Student: The target is a bacterial LAGLIDADG homing endonuclease domain-containing protein: MQGNKTLVNAPEDKVFWVHDGPKLRNLVDLRDLLQGLKESMFKFHVSEAKNDFANWINDVLGEAELAKKLRKIKSKRYTFKALNNYLVDHFGV

The starting antibody Fv is: VH: QVQLVQSGSELKKPGASVKVSCKASEYTFTDYPINWVKQAPGQGFEWMGWIDTAAGEATYAQGFTGRFVFSLDTSVSTAYLQISSLKAEDTATYYCANRQDYEMEYWGQGTTVTVSS VL: DVVMTQTPPSLPVNPGEPASISCRSSQSLLGIYGETQLHWYLQKPGQSPQLLIYKVSNRASGVPDRFSGSGSGTDFTLKISWVEAEDVGVYFCSQDLGVSDTFGGGTKLEIK

This is the structural model for those sequences.
């Protein structure tokens, strides 16, 4: 089936700066980060009040559907699994 | 305290279907996914996959992509596991689990499905 | 999928004595920017599993300090410094680093 999207990199001035961690350019970098990420690093960006990853995904990477899904997930474990599903289903990676 | 209460054990014949329920209480059902886990008699656990309770979207582990269906009724905070075309190898105890993070993990009491001729 | 191998499959022990259970993974369970995703569960007779130890060495809420976990890379150990009758059951290691969770085959702890 055709329809896999091409992975988009953030512009250099809009890369995501992970607290105490790396810079993220795209969704694959985020998936790699989330795999086994320290809970304290995850909780810095995701709480009941906010989801910095979802904001970046929507505002910079233009993936509004994914951002909406991730705003409803509070755990690192399921954020990783949901992101992986989305990447496989929509990008083939 | 969070609780996951599963439906009662079932005795079935090969080829039949079964639907196991898992009712959640003491938290907002749509905030956290539900996992399903199989434990065959005298054996360890096989993670079957999970369902996103907000979106209703199921993810199945390899080996559970055919006869197994996860579903929800959010109006009664309940997740379901349906197994069609039952085989003897489906004889197991099935658990639902809320595994949000490592400090808040809750399991249902288990539902034993026995498939015998 | 990550294969988890436990030894021994059965562990008879006298009350008051120590116990040690080994778990080996087919690949490293360490996240690139994070923590090792190796966990231990206890399933007491007739009960559902309960989380004992998460991320190698962290005790879950309500777990006595006589339970401890250690290890790194692919080799991990659960220790009970003093076995009590209520500790009988089947112990499982597990991993959730990858997309699919996997479990060890279990170690049945029995009182001699």
């Amino acid at each position: 089936m055709q329809g896999n999207k091409t992975l988009v990199n953030a512009p250099e001035d809009k890369v995501f700066w992970v607290h105490d961690g790396p810079k993220l350019r795209n969704l694959v970098d985020l998936r790699d980060l989330l795999q086994g990420l320290k809970e304290s690093m995850f909780k810095f960006h995701v709480s009941e009040a906010k989801n910095d990853f979802a904001n970046w995904i929507n505002d910079v990477l233009g993936e509004a559907e994914l951002a909406k899904k991730l705003r409803k997930i509070k755990s690192k474990r399921y954020t990783f699994k949901a992101l992986n599903n989305y990447l496989v289903d929509h990008f083939g990676v | 305290q969070v609780q996951l209460v599963q439906s009662g054990s079932e005795l079935k014949k090969p080829g039949a279907s079964v639907k196991v329920s898992c009712k959640a209480s003491e938290y907002t059902f749509t905030d956290y996914p539900i996992n399903w886990v199989k434990q065959a008699p005298g054996q360890g656990f096989e993670w079957m996959g999970w369902i996103d309770t907000a979106a209703g979207e199921a993810t199945y582990a390899q080996g559970f992509t055919g006869r197994f269906v996860f579903s929800l009724d959010t109006s009664v905070s309940t997740a379901y596991l349906q197994i069609s075309s039952l085989k003897a190898e489906d004889t197991a105890t099935y658990y639902c689990a809320n595994r949000q993070d490592y400090e808040m993990e809750y399991w249902g009491q288990g539902t034993t499905v026995t498939v015998s001729s | 999928d990550v294969v988890m191998t436990q030894t021994p499959p059965s562990l008879p022990v006298n009350p008051g004595e120590p116990a040690s259970i080994s778990c080996r993974s087919s690949q490293s369970l360490l996240g690139i920017y994070g923590e090792t995703q190796l966990h231990w569960y206890l399933q007491k007779p007739g009960q559902s599993p309960q989380l004992l130890i998460y991320k190698v060495s962290n005790r879950a809420s309500g777990v006595p300090d006589r339970f401890s976990g250690s290890g790194s890379g692919t080799d991990f150990t659960l220790k009970i410094s003093w076995v009590e009758a209520e500790d009988v059951g089947v112990y499982f290691c597990s991993q959730d680093l990858g997309v699919s969770d996997t479990f060890g085959g279990g170690t049945k702890l029995e009182i001699k």

Where do they meet?

Tutor: Mainly along the target's Leu33 to Glu39 and its lysine-rich stretch from Lys69 to Asn85. H: and L: mark the antibody's heavy and light chains, each numbered sequentially; unprefixed residues are the target's. All structures and outcomes here are model predictions, unverified by experiment.

Student: Is L:tyrosine 33 to aspartate, with L:glycine 34 to glutamine, worth pursuing for binding?

Tutor: No, predicted binding is far worse. In CDR-L1, L:Tyr33 rests against Pro22 and Leu33, a greasy patch probably unsuited to aspartate. The variant has no reliable placement, so its contacts are unknown.

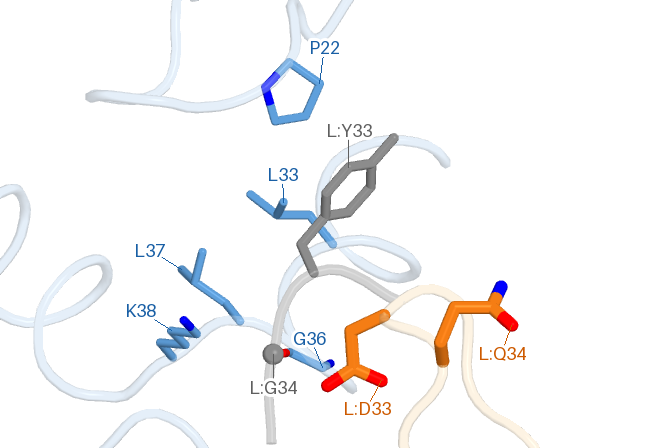
L:Tyr33 to aspartate and L:Gly34 to glutamine near Pro22, Leu33 and Gly36, with old side chains gray, new ones orange and target residues blue. The close-ups each come from a single predicted structure, whose polar contacts are dashed; the text goes by what most predictions agree on, which may be fewer bonds.

Student: Do H:proline 33 to leucine and H:glutamate 105 to glutamine make it less sticky?

Tutor: Yes, much less in the model, with no dependable pose. H:Pro33 in CDR-H1 lies against Tyr78 while H:Glu105 has no steady partner, making proline the likelier loss.

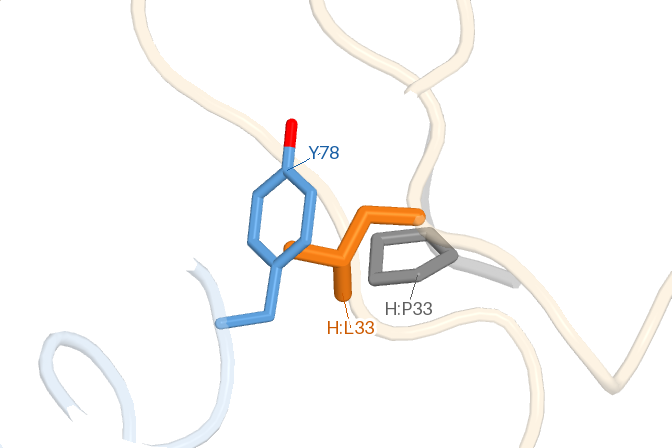
H:Pro33 to leucine beside Tyr78, overlaid on the earlier pose.

Student: How do L:aspartate 96 to alanine and L:valine 99 to alanine affect the bound state?

Tutor: It is predicted to be greatly destabilised, with docking uncertain. In CDR-L3, alanine can neither replace L:Asp96's salt bridge to Arg77 nor match L:Val99's bulk against Phe80 and Asn84.

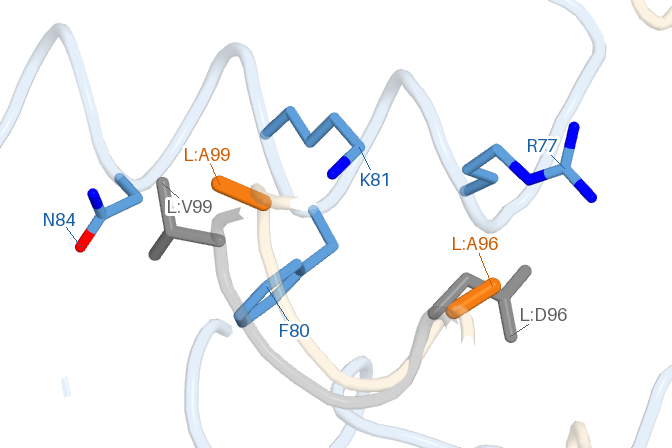
L:Asp96 and L:Val99 to alanine near Arg77 and Phe80, overlaid on the earlier pose.

Student: Should H:glutamate 57 to lysine, with L:glycine 31 to asparagine, enhance or reduce affinity?

Tutor: Expect a large reduction, without a credible pose. H:Glu57 in CDR-H2 pairs with Lys69, which lysine would presumably repel, despite suiting nearby Asp89. L:Gly31 only grazes Gln35 and Gly36.

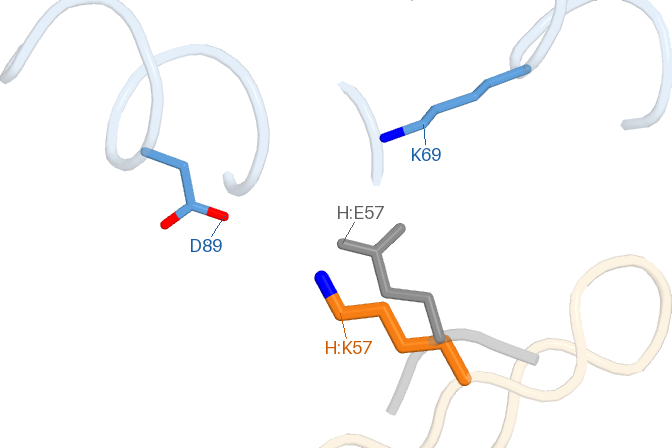
H:Glu57 to lysine near Lys69 and Asp89.

Student: Is H:tyrosine 102 to asparagine, with L:aspartate 101 to glutamate, worth pursuing?

Tutor: No, modelled binding is far worse. Position H:102 loses its contact with Glu39, and L:Glu101 merely brushes Arg77 and Lys81, where aspartate forms a salt bridge to Lys81. Keeping the charge apparently isn't enough.

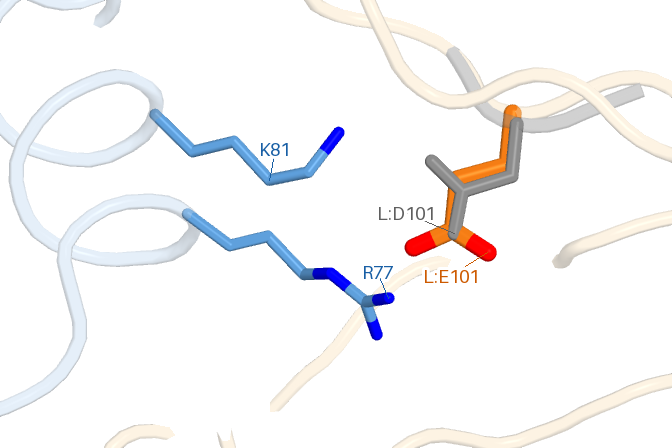
L:Asp101 to glutamate near Arg77 and Lys81.

Student: Does stickiness drop with H:threonine 59 to glutamine and L:glutamate 35 to asparagine?

Tutor: Yes, sharply in the prediction, and the pose is unresolved. H:Thr59 hydrogen-bonds to Asn85; L:Glu35 leans on Lys38 and bonds backbone to backbone with Gly36. Either swap could be responsible.

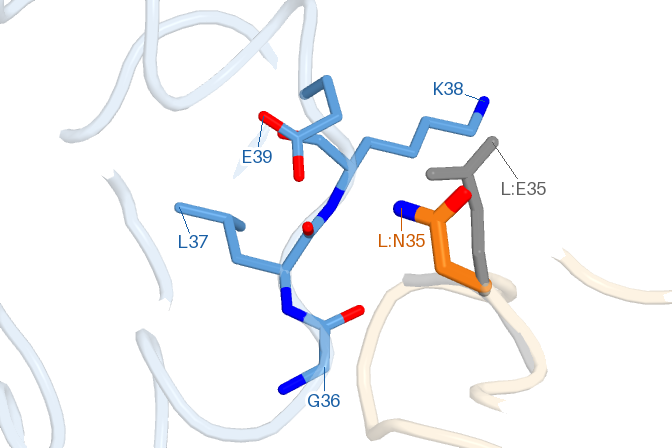
L:Glu35 to asparagine near Gly36 and Lys38, overlaid on the earlier pose.

Student: What do L:tyrosine 33 to tryptophan and L:glycine 34 to glutamate do to the complex?

Tutor: They strongly destabilise the modelled complex, leaving no trustworthy pose. Tryptophan may be too large against Pro22 and Leu33, or the loop may need glycine's flexibility beside Gly36.

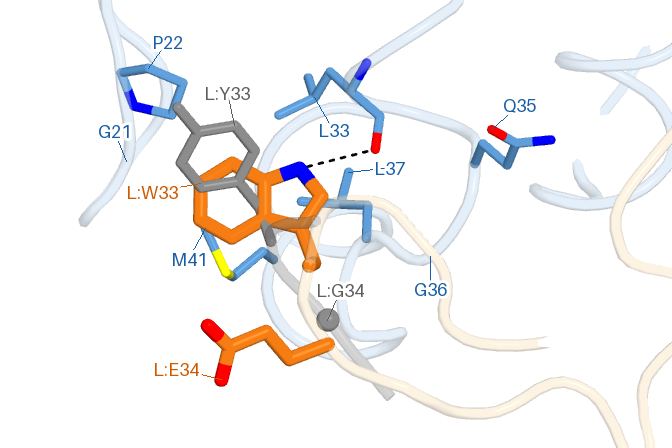
L:Tyr33 to tryptophan and L:Gly34 to glutamate near Pro22, Leu33 and Gly36.

Student: Are L:glycine 98 to tyrosine and L:serine 100 to threonine affinity-enhancing or affinity-reducing?

Tutor: They are expected to be enhancing, and this becomes the current lead. The contacts don't explain it: before and after, L:98 skims Gln35, Phe80 and Lys81, and L:100 skims Lys81. L:Gln37 even loses its contact with Gly36.

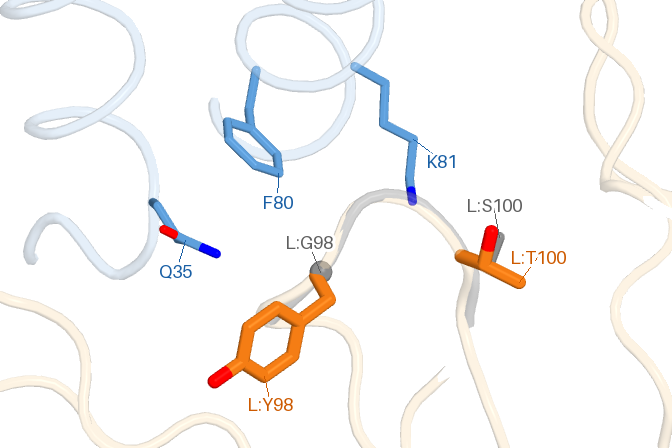
L:Gly98 to tyrosine and L:Ser100 to threonine near Gln35, Phe80 and Lys81.

Student: Is H:arginine 99 to leucine, with L:glutamine 37 to glutamate, worth pursuing?

Tutor: Yes, predicted binding is better, and both join the current lead. In CDR-H3, leucine keeps the backbone hydrogen bonds to Arg77 and Tyr78 and still lies against Arg77, without arginine's like charge. L:Glu37 turns a hydrogen bond with Lys76 into a salt bridge, and H:Asn35 gains a bond to Arg77. Both swaps plausibly suit this positive surface.

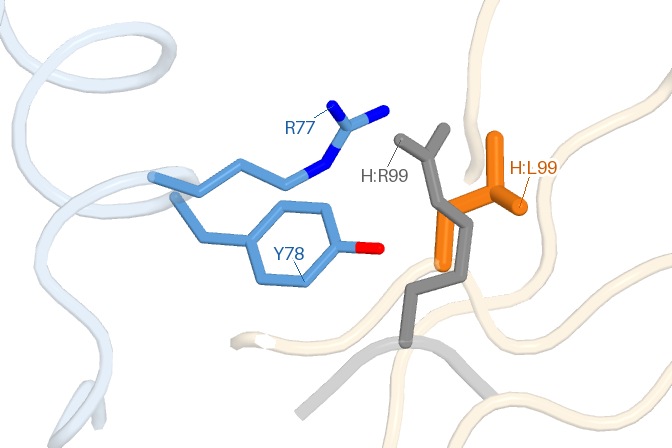
H:Arg99 to leucine beside Arg77 and Tyr78.

Student: Do L:glycine 34 to proline and L:leucine 97 to proline make it less sticky?

Tutor: Yes, far less by prediction, with no convincing placement. In the current lead, L:Leu97 sits against Gln35 and L:Gly34 grazes Gly36 and Lys38. Proline's rigid backbone could distort either loop.

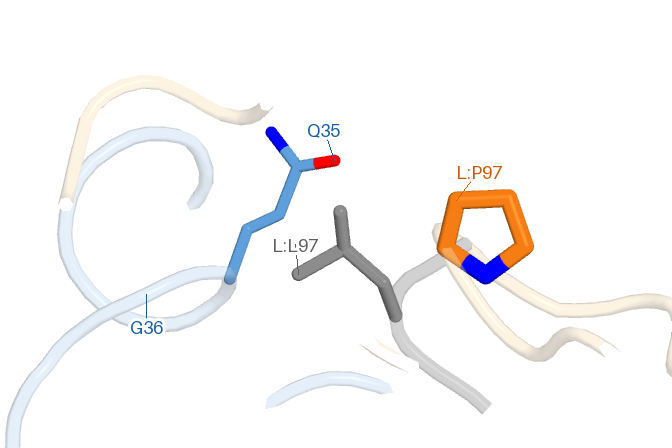
L:Leu97 to proline near Gln35 and Gly36.

Student: How does the bound state respond to L:glycine 34 to isoleucine and L:valine 99 to methionine?

Tutor: It is heavily destabilised in the model. Isoleucine adds no contact. Methionine keeps valine's partners and presses on Lys81, but H:Trp47 loses Lys81, H:Trp50 loses Ala82 and H:Asn35 loses Arg77. Extra bulk may displace the heavy chain.

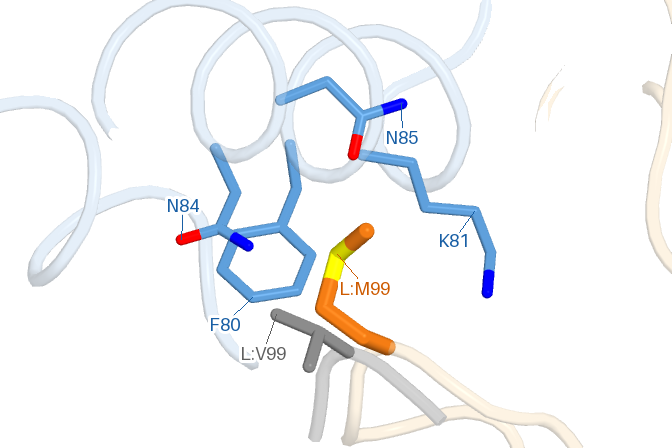
L:Val99 to methionine near Phe80, Lys81 and Asn84.

Student: Would L:glycine 31 to aspartate, with L:tyrosine 33 to tryptophan, raise or lower affinity?

Tutor: Expect it to be much lower, with the pose uncertain. L:Tyr33 touches Pro22 and Leu33 and shares a backbone bond with Lys38. Tryptophan has now fared badly twice, though always alongside a glycine swap.

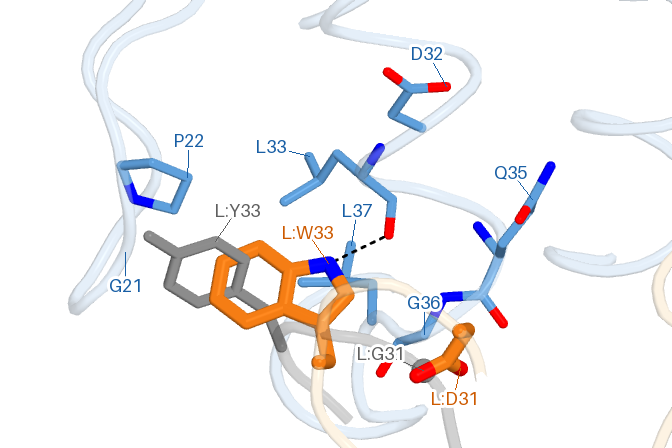
L:Gly31 to aspartate and L:Tyr33 to tryptophan near Pro22, Leu33 and Gln35.

Student: Is L:glycine 34 to leucine, with L:valine 99 to aspartate, worth pursuing?

Tutor: No, computed binding is worse. Leucine only brushes Gly36. Aspartate keeps the backbone bond to Lys81 but loses Phe80 and Asn84, suggesting this spot prefers a nonpolar side chain.

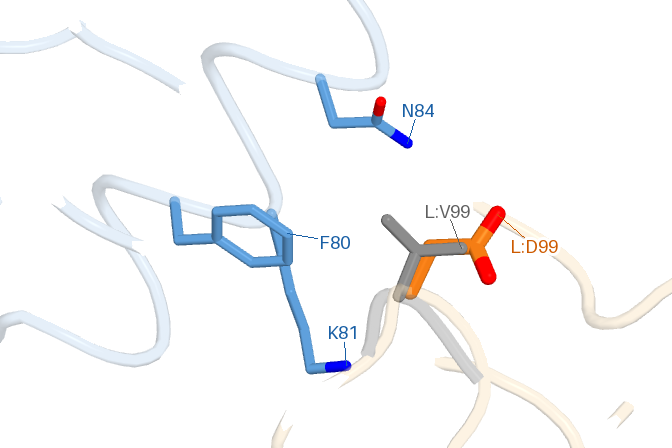
L:Val99 to aspartate near Phe80, Lys81 and Asn84.

Student: Does stickiness fall with H:leucine 99 to lysine and L:tyrosine 98 back to glycine?

Tutor: Yes, it is predicted to fall. Lysine stays against Arg77 but loses the backbone bonds to Arg77 and Tyr78, and brings back a probably unwelcome positive charge. L:Gly98 gains a backbone bond to Lys81, while L:Asp101 loses the salt bridge to Arg77 it has in the current lead.

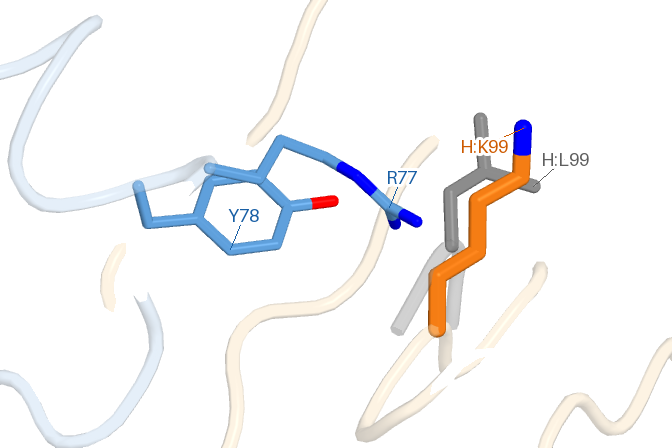
H:Leu99 to lysine beside Arg77 and Tyr78.

Student: What is the impact of H:proline 33 to isoleucine and L:aspartate 96 to glutamate?

Tutor: The modelled bound state is destabilised. Isoleucine still meets Tyr78 and glutamate still pairs with Arg77, but H:Asn35 and H:Leu99 each lose a contact with Arg77. The longer acid may disturb its neighbours.

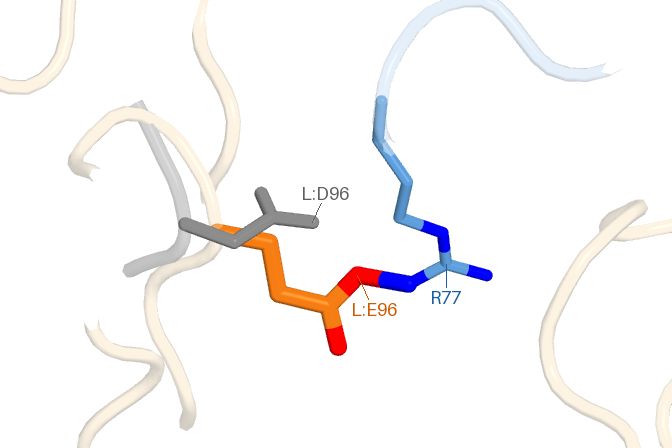
L:Asp96 to glutamate beside Arg77.

Student: Are L:leucine 97 to tryptophan and L:aspartate 101 to alanine enhancing or reducing?

Tutor: They are expected to reduce affinity greatly. Tryptophan keeps Gln35, adds a backbone bond to it and reaches Gly36, but alanine forfeits salt bridges to both Arg77 and Lys81, probably the larger effect.

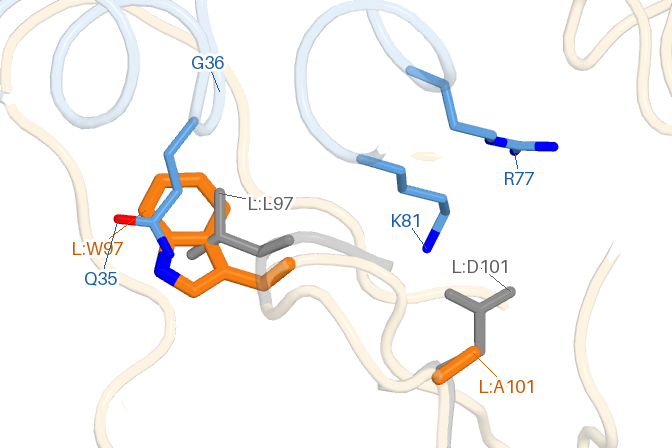
L:Leu97 to tryptophan and L:Asp101 to alanine near Gln35, Arg77 and Lys81.

Student: Is L:glycine 34 to proline, with L:aspartate 101 to arginine, worth pursuing?

Tutor: No, predicted binding is far worse, with no reliable docking. Arginine would face its own charge in Arg77 and Lys81, and proline may strain CDR-L1.

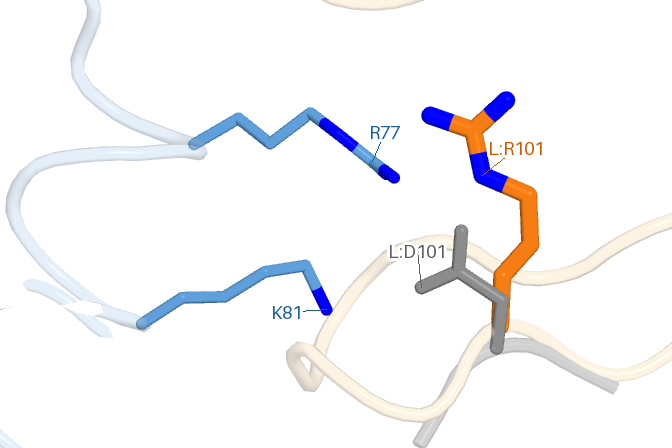
L:Asp101 to arginine near Arg77 and Lys81, overlaid on the earlier pose.

Student: Do L:tyrosine 98 to isoleucine and L:aspartate 101 to glutamine make it less sticky?

Tutor: Yes, much less in the model. Isoleucine skims the same residues as tyrosine, while neutral glutamine loses both salt bridges. H:Glu105 picks up Arg77 and L:Asp96 picks up Lys81, apparently without compensating, and H:Trp50 loses Tyr78.

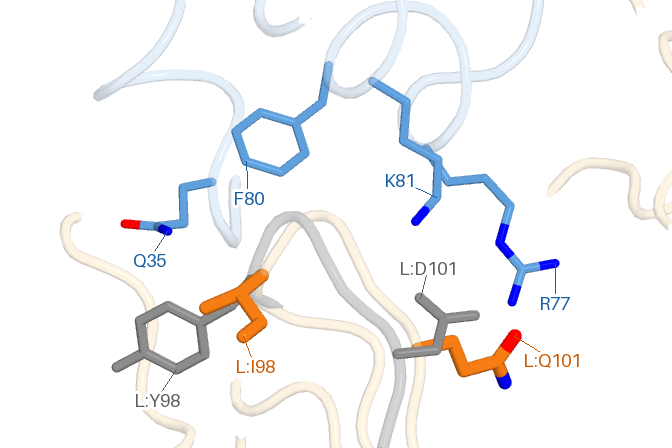
L:Tyr98 to isoleucine and L:Asp101 to glutamine near Arg77, Phe80 and Lys81.

Student: Which design is best overall?

Tutor: The current lead, with H:Leu99, L:Glu37, L:Tyr98 and L:Thr100, is predicted to bind far better than the start: VH: QVQLVQSGSELKKPGASVKVSCKASEYTFTDYPINWVKQAPGQGFEWMGWIDTAAGEATYAQGFTGRFVFSLDTSVSTAYLQISSLKAEDTATYYCANLQDYEMEYWGQGTTVTVSS VL: DVVMTQTPPSLPVNPGEPASISCRSSQSLLGIYGETELHWYLQKPGQSPQLLIYKVSNRASGVPDRFSGSGSGTDFTLKISWVEAEDVGVYFCSQDLYVTDTFGGGTKLEIK

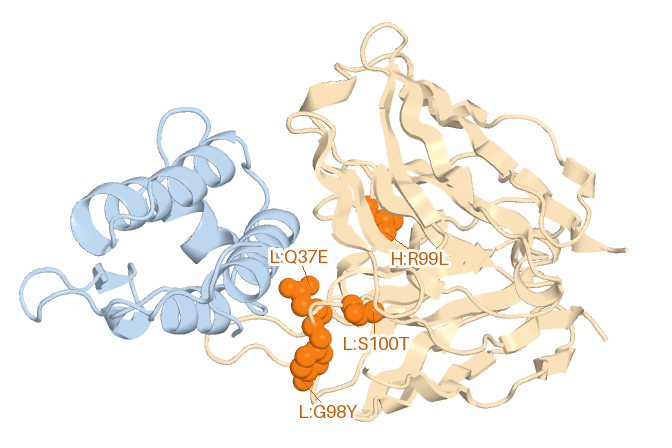
The final complex, with the target pale blue, the binder pale orange and changed side chains as orange spheres.

Student: So what does this target want?

Tutor: The predictions favour acids facing its positive residues: short aspartates at L:96 and L:101 for Arg77 and Lys81, and glutamates at L:37 for Lys76 and H:57 for Lys69. They favour uncharged leucine at H:99 against Arg77, compact L:Val99 against Phe80, and L:Tyr33 against Pro22 and Leu33. H:Pro33, H:Asn35 and H:Trp50 hold Tyr78, and H:Thr59 bonds to Asn85.

They argue against positive charge near Arg77 or Lys81, lengthening those aspartates, and replacing L:Gly31 or L:Gly34. Every trial pairs two swaps, so each single-position preference remains an inference.